Q: The target is an AraC family ligand binding domain-containing protein from Actinomadura, possibly just one domain of it: MEETRTLPALAAGPVEMPFAIMCWSEDFDRDVTWNEHSHPFHELLWNERGASTAGVGPRVWTITPALGLWMPAGTLHSGAAAAGTRCRATFFGFDAVSPISATPVAVEITPLLRLLLERAQ

The starting design is a 94-residue minibinder: MEDEEDEYDFAEQLRMNIRLVSIIFKNLAKKSDDPVELAKLFKAGLKILEKYFEEDFKFPEDEEERRALYAELASDEETQEELAEEVKEALEEQ

What does the site look like?

A: It is largely hydrophobic. The target offers Leu112, Leu113 and Leu116 on a helix, Ile21, Trp70, Phe92 and Val107 on strands, and Ile100 on a loop, along with the charged Glu108 and Arg119. The binder lays its first helix across this surface, and its second helix adds further contacts. Every structure and outcome here is a computed view of the interface, not a laboratory measurement.

Q: Does the binder edit Leu20Gln cost us anything in binding?

A: Yes, the predicted loss is large. Leu20, on helix 1, nestles among the target's Trp70, Phe92, Ile100 and Leu113. With glutamine, the binder cannot be placed reliably, probably because a polar amide is costly to bury there. The starting design remains the incumbent, the best so far, on which each candidate is built.

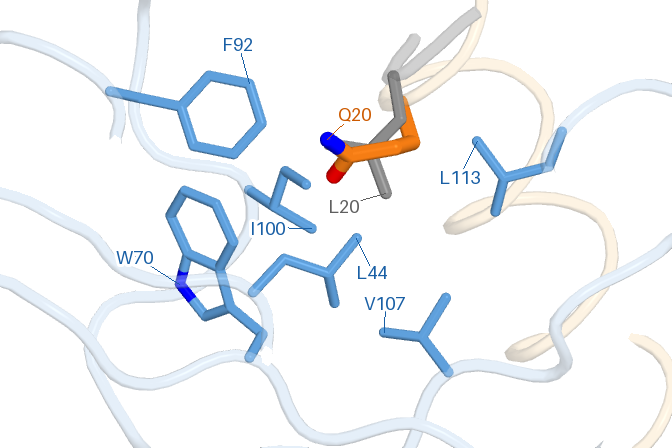
Leu20Gln, with the old side chain gray, the new one orange, and target residues including Trp70, Phe92, Ile100 and Leu113 blue. Here and below, any dashes link polar atoms that lie close in one sampled model; the discussion ignores those that don't recur across predictions.

Q: How would you tag the Asp56Lys candidate: better, worse or tie?

A: Better, by prediction. Asp56, on helix 2, has no stable partner, whereas lysine forms a salt bridge with the target's Glu108. Swapping a like charge for an opposite one plausibly explains the gain, even though binder Glu5 and Asp6 lose their bridges to target Arg59. This becomes the incumbent.

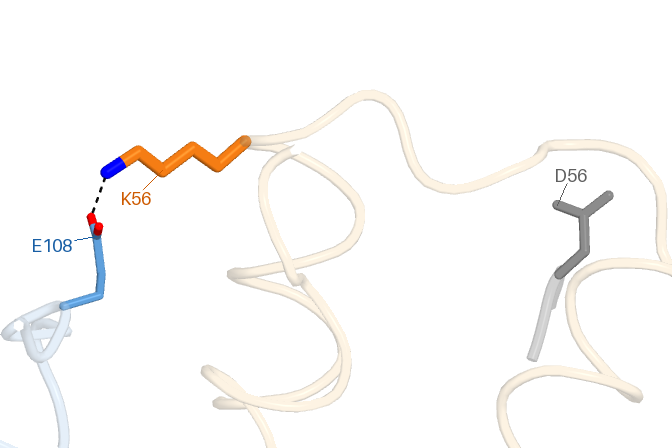
Asp56Lys beside target Glu108, with the old binder laid onto the new pose.

Q: Tell me plainly whether Ser75Thr helps or harms binding.

A: Neither, really, as modelled. This loop position makes no lasting target contact either way. Elsewhere, binder Asp6 regains target Arg59 and binder Tyr8 hydrogen-bonds to target Glu108, without evident benefit. Ser75 stays.

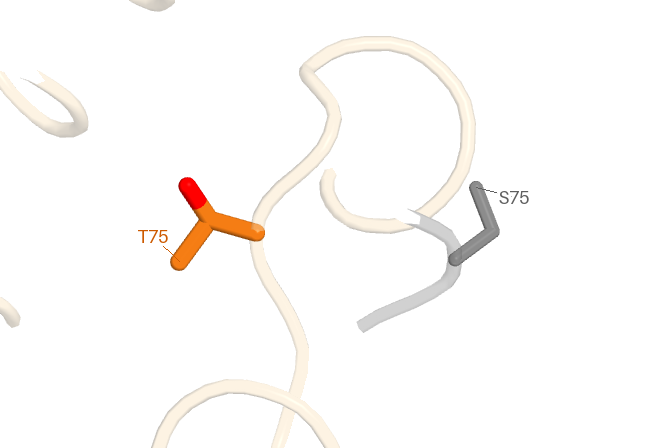
Ser75Thr, with the old binder laid onto the new pose and no target residue near enough to draw.

Q: Up, down or flat: binding after Leu20Ile with Asn27Gly?

A: Down, in the prediction. Isoleucine keeps the target's Ile100 and Leu113 and reaches its Leu44, but gives up Trp70 and Phe92. Further along helix 1, glycine loses Asn27's contact with target Ile21. Poorer fit against the aromatic rings or a floppier helix could be responsible, and both edits are dropped.

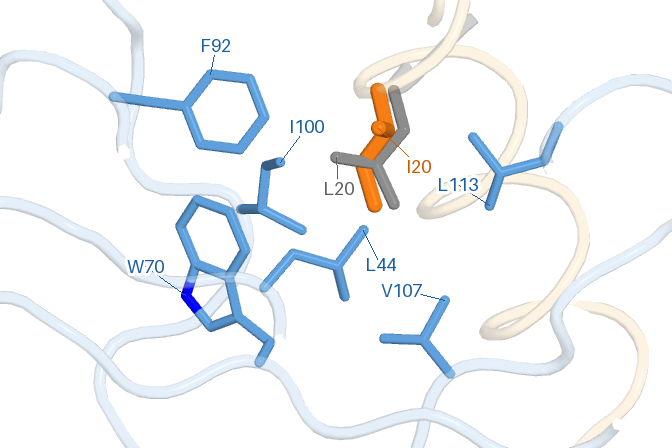
Leu20Ile among target Leu44, Trp70, Phe92, Ile100 and Leu113.

Q: Does Arg19Val improve binding?

A: No, it is predicted to be roughly neutral. Both side chains rest against the target's Ile100 from helix 1, suggesting that this contact needs some nonpolar surface more than a charge. The incumbent keeps Arg19.

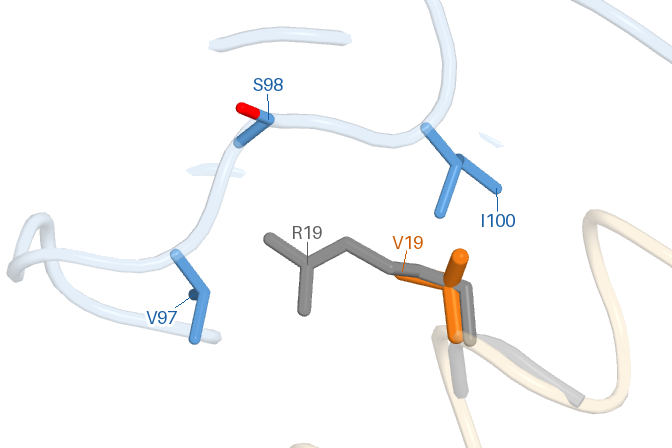
Arg19Val near target Val97, Ser98 and Ile100.

Q: Relative to the incumbent, is Met16Leu with Lys56Arg tighter or looser?

A: Neither; expected affinity is about the same. On helix 1, leucine retains methionine's contacts with target Ile100 and Val105 but misses Val107. Arginine preserves the bridge to target Glu108, and binder Arg19 gains a hydrogen bond to the backbone of target Ile100. The conservative pair is tolerated but not adopted.

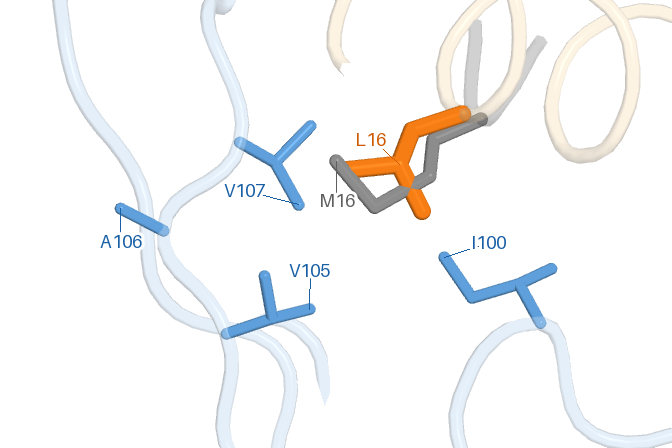
Met16Leu beside target Ile100, Val105, Ala106 and Val107.

Q: Does Glu78Gln cost us anything?

A: No, predicted binding holds. Neither the acid nor the amide engages the target from this spot on helix 4, so the charge seems unimportant. Glu78 stays.

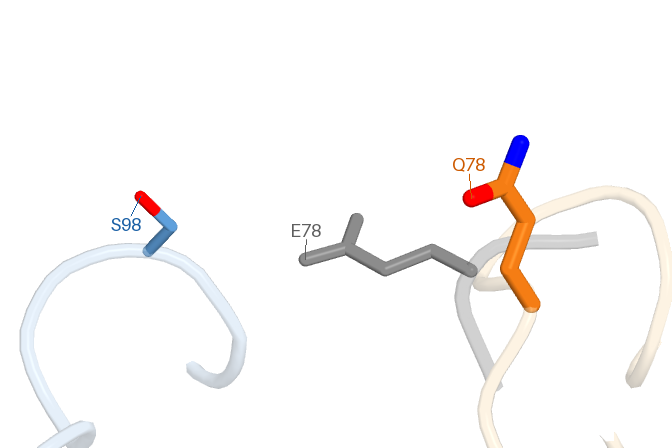
Glu78Gln with target Ser98.

Q: Better, worse or tie for Ile23Lys?

A: Worse, as computed. Ile23, on helix 1, lies against the target's Phe92 and Val97, while lysine keeps only Val97. A flexible, charged chain probably covers this nonpolar patch less well, and the edit is discarded.

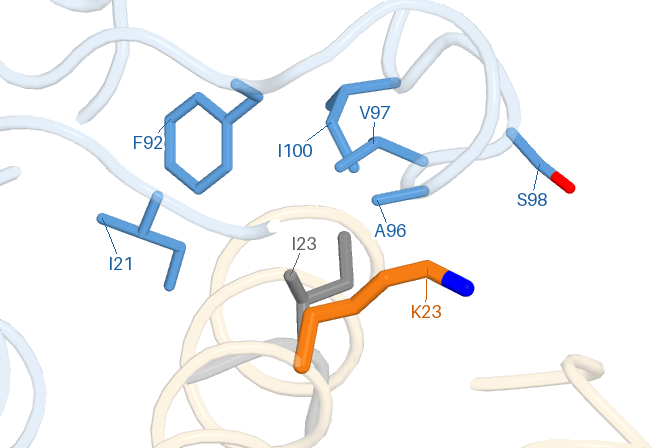
Ile23Lys with target residues including Phe92 and Val97.

Q: Do Leu28Arg and Tyr52Lys together help or harm?

A: They harm predicted binding. Leu28, on helix 1, leans on the target's Arg119; arginine loses that contact, perhaps through charge repulsion, and only grazes target Leu116. On helix 2, lysine retains Tyr52's contacts with target Thr110 and Pro111 and replaces its hydrogen bond to Glu108 with a salt bridge. Binder Tyr8 also bonds to that glutamate. Neither edit can be blamed alone, and neither is kept.

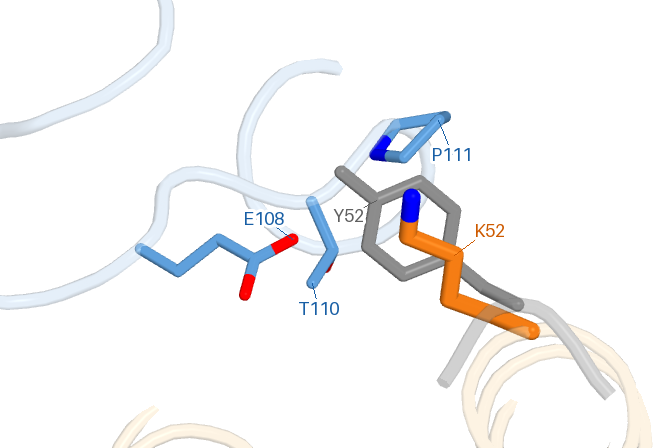
Tyr52Lys beside target Glu108, Thr110 and Pro111.

Q: Is binding up, down or flat after Phe57Gly with Lys88Ile?

A: Flat, by prediction. The binder's loop residue Phe57 only brushes target Glu108, so glycine has little to lose. Position 88, on helix 4, has no steady partner before or after. The incumbent stands.

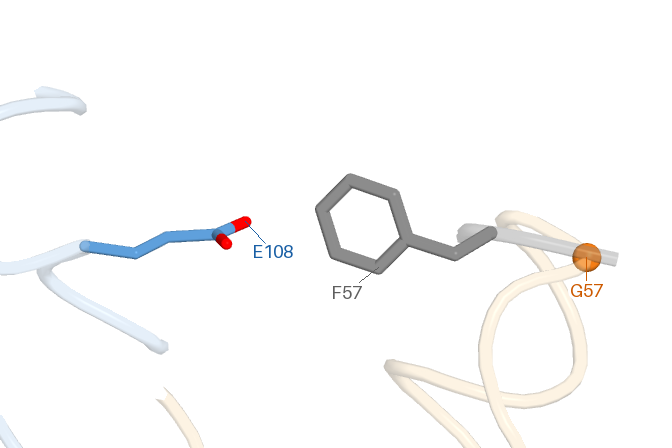
Phe57Gly near target Glu108.

Q: Does Lys31Ile improve binding?

A: No, it makes modelled binding worse. Lys31, on helix 1, has a glancing contact with the target's Gln121, and isoleucine has none. So small a difference does not really explain the decline. Lys31 stays.

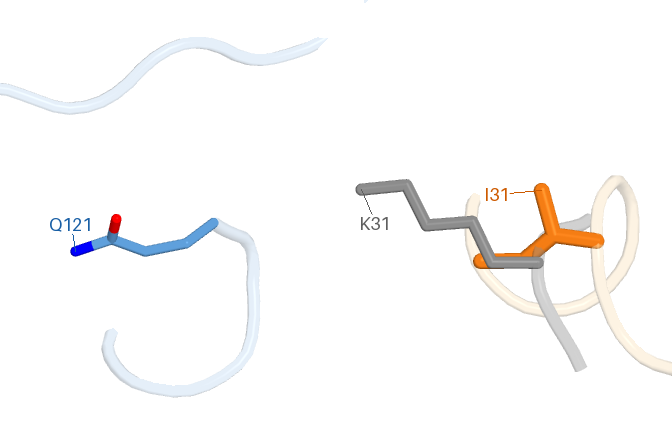
Lys31Ile near target Gln121.

Q: Is the candidate with Val21Ala and Asn27Phe tighter or looser than the incumbent?

A: Much tighter, in the prediction, and it becomes the incumbent. Both edits lie on helix 1. Val21 touches the target's Leu112, Leu113 and Leu116, while alanine touches only Leu112. Phenylalanine meets target Ile21 as asparagine does, but with a broad nonpolar face.

Other contacts shift too: binder Asn17 gains target Leu113, binder Ile24 gains target Phe92, and binder Tyr8 bonds to target Glu108. Meanwhile, binder Phe25 leaves target Leu116, and binder Lys56 loses its salt bridge. Alanine may let the helix settle differently while the ring covers more hydrophobic surface, but the credit belongs to the pair.

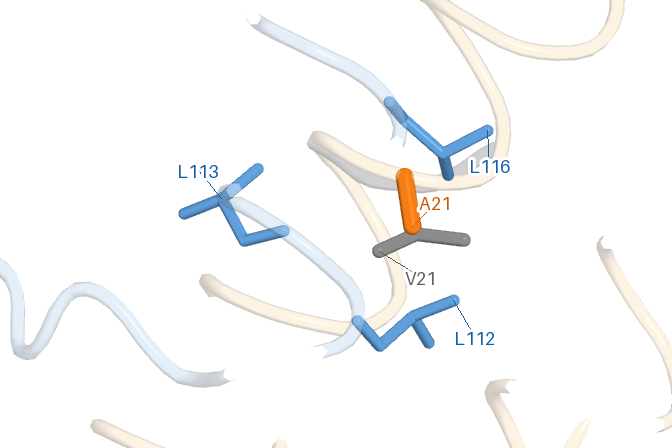
Val21Ala beside target Leu112, Leu113 and Leu116.

Q: Does Ser32Glu cost us any binding?

A: Yes, predicted binding falls. Ser32, in a binder loop, has no regular partner, and glutamate forms a salt bridge with target Arg119. The contacts do not explain the loss, though binder Glu37 already pairs with that arginine, so a second acid might bring repulsion. Ser32 stays.

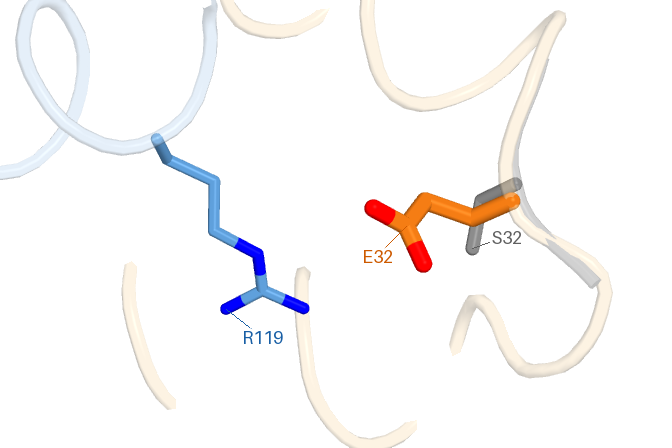
Ser32Glu with target Arg119.

Q: Which tag fits Arg15Ser: better, worse or tie?

A: Worse, as modelled. From helix 1, Arg15 hydrogen-bonds to the backbone of target Ile100. Serine makes no stable contact, presumably being too short, and binder Phe42 also loses target Leu112. Arg15 is retained.

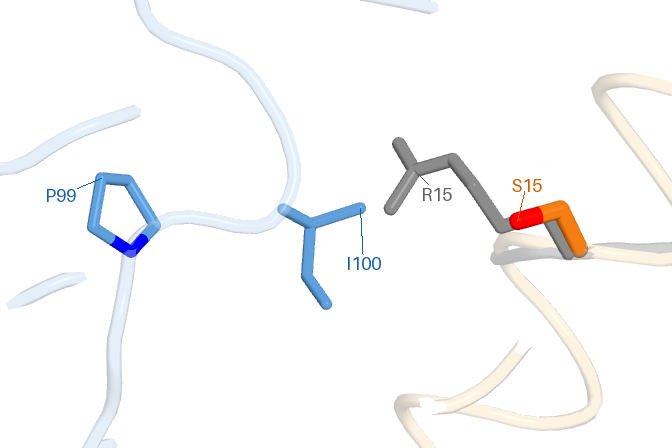
Arg15Ser near target Pro99 and Ile100.

Q: Plainly, does Gln13Asn with Ala21Val help or harm?

A: It harms predicted binding greatly. Gln13, on helix 1, hydrogen-bonds to the target backbone at Ala106 and Glu108 and lies against Val107 and Glu108. The shorter asparagine keeps only the Glu108 bond. Restored Val21 regains target Leu113 and Leu116, and binder Leu20 picks up target Val107. However, the binder's Arg15, Met16 and Asn17 lose the target's Ile100, Val107 and Leu113, respectively. That suggests a less favorably seated helix, to which either edit could contribute. Both are rejected.

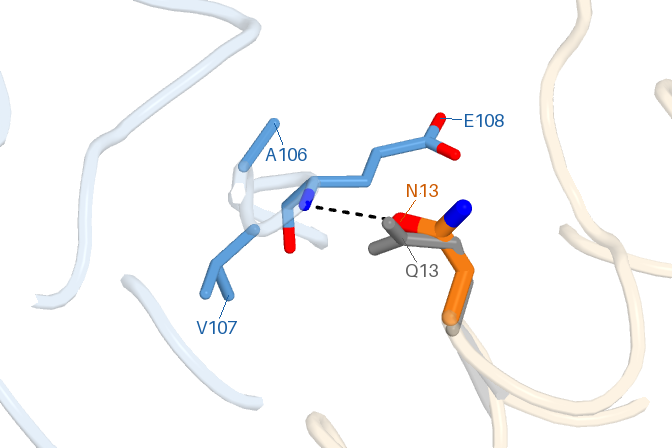
Gln13Asn beside target Ala106, Val107 and Glu108.

Q: Up, down or flat after Glu4Gln?

A: Up, by prediction, making this the incumbent. Neither residue holds on to the target from the binder's N-terminal loop, so contacts do not account for the gain. Removing a charge from a very acidic stretch might help, but that is conjecture.

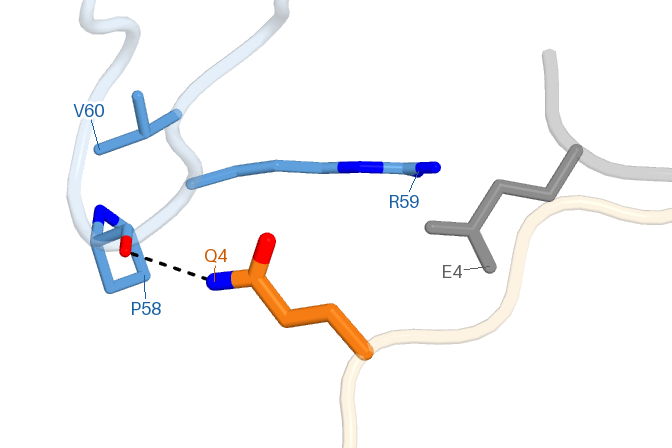
Glu4Gln near target Pro58, Arg59 and Val60, with the old binder laid onto the new pose.

Q: Does Ile23Asp with Glu77Met improve binding?

A: No, computed binding is worse. In the incumbent, Ile23 sits against target Phe92 and Pro99. Aspartate instead touches target Val97 and bonds to the backbone of Ser98, a target residue that binder Asp76 now also engages. Binder Leu20 loses target Phe92, and binder Ile24 loses target Ile21. Position 77, on helix 4, has no steady contact either way. Given the lysine result, charge at 23 is the likelier cause, though it is not isolated here. Neither edit is kept.

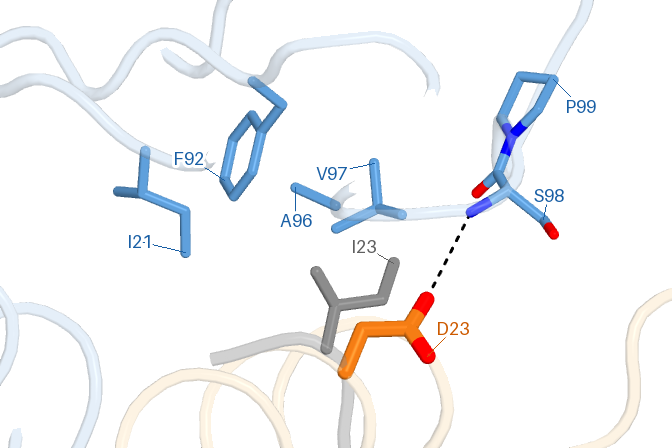
Ile23Asp with target residues including Phe92, Val97, Ser98 and Pro99.

Q: Against the incumbent, is Arg15Glu tighter or looser?

A: Far looser, in the prediction. Glutamate's side chain cannot donate arginine's hydrogen bond to the target's Ile100 backbone, and it finds no other partner. On helix 2, binder Glu37 loses target Arg119 and binder Leu41 loses target Leu115. A new bond from binder Gln4 to the backbone of target Thr62 evidently does not compensate. Together with the serine result, this suggests that position 15 needs a long donor. Arg15 stays.

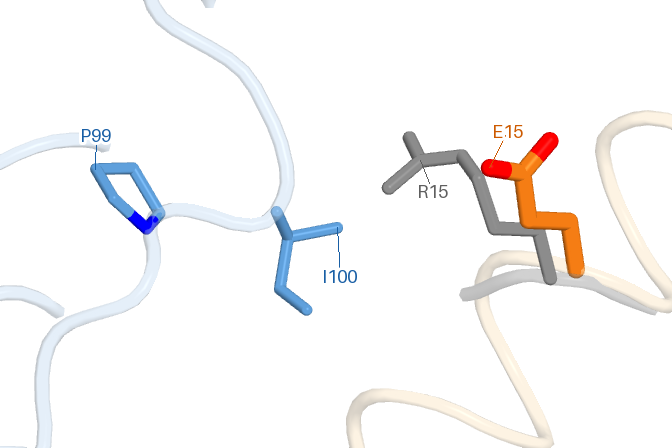
Arg15Glu near target Pro99 and Ile100.

Q: Does Glu37Leu cost us anything?

A: Yes, a great deal of predicted binding. Leucine gives up the helix 2 salt bridge to target Arg119 and makes no contact in its place. Binder Leu41 and Phe42 also lose target Leu115 and Leu112, respectively, so the bridge may help hold this helix against the target. The edit is dropped.

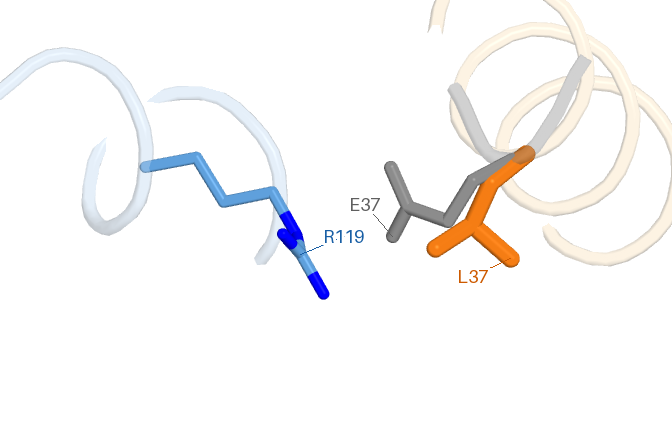
Glu37Leu with target Arg119.

Q: Which design comes out best overall?

A: The one carrying Glu4Gln, Val21Ala, Asn27Phe and Asp56Lys. It is predicted to bind far better than the start, and its interface is modelled with confidence. Its sequence is: MEDQEDEYDFAEQLRMNIRLASIIFKFLAKKSDDPVELAKLFKAGLKILEKYFEEKFKFPEDEEERRALYAELASDEETQEELAEEVKEALEEQ

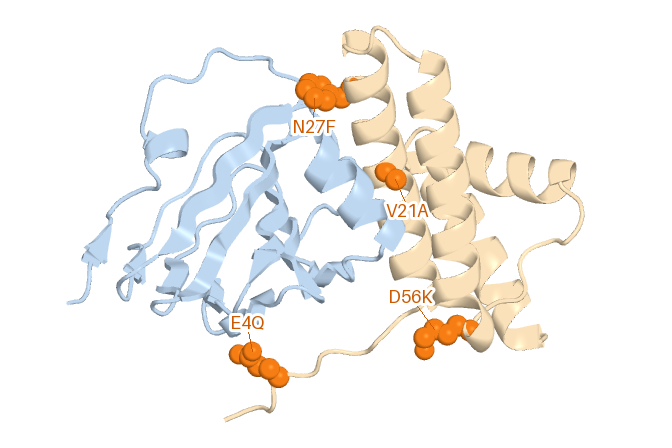
The whole final complex, with the target pale blue, the binder pale orange, and side chains that differ from the start as orange spheres.

Q: What does this target want from a binder?

A: The predictions favor a hydrophobic face on helix 1, with Leu20 against the target's Trp70 and Phe92, supported by binder Met16, Ile23, Ile24 and Leu28. They favor small Ala21 and aromatic Phe27 together on that helix.

Around this core, they favor polar side chains with enough reach: binder Gln13 and Arg15 bonding to the target's backbone, and binder Glu37 pairing with target Arg119. Near target Glu108, the binder's Asn17 and Tyr52 supply hydrogen bonds, and lysine is preferred to aspartate at 56, although its bridge does not persist. Glutamine is preferred to glutamate at binder position 4, for unclear reasons.

On the binder, they argue against a polar residue at 20, charge at 23, a short or acidic residue at 15, isoleucine at 31 and losing the acid at 37. An extra salt bridge is no guarantee either, since binder Glu32 forms one and still lowers predicted binding.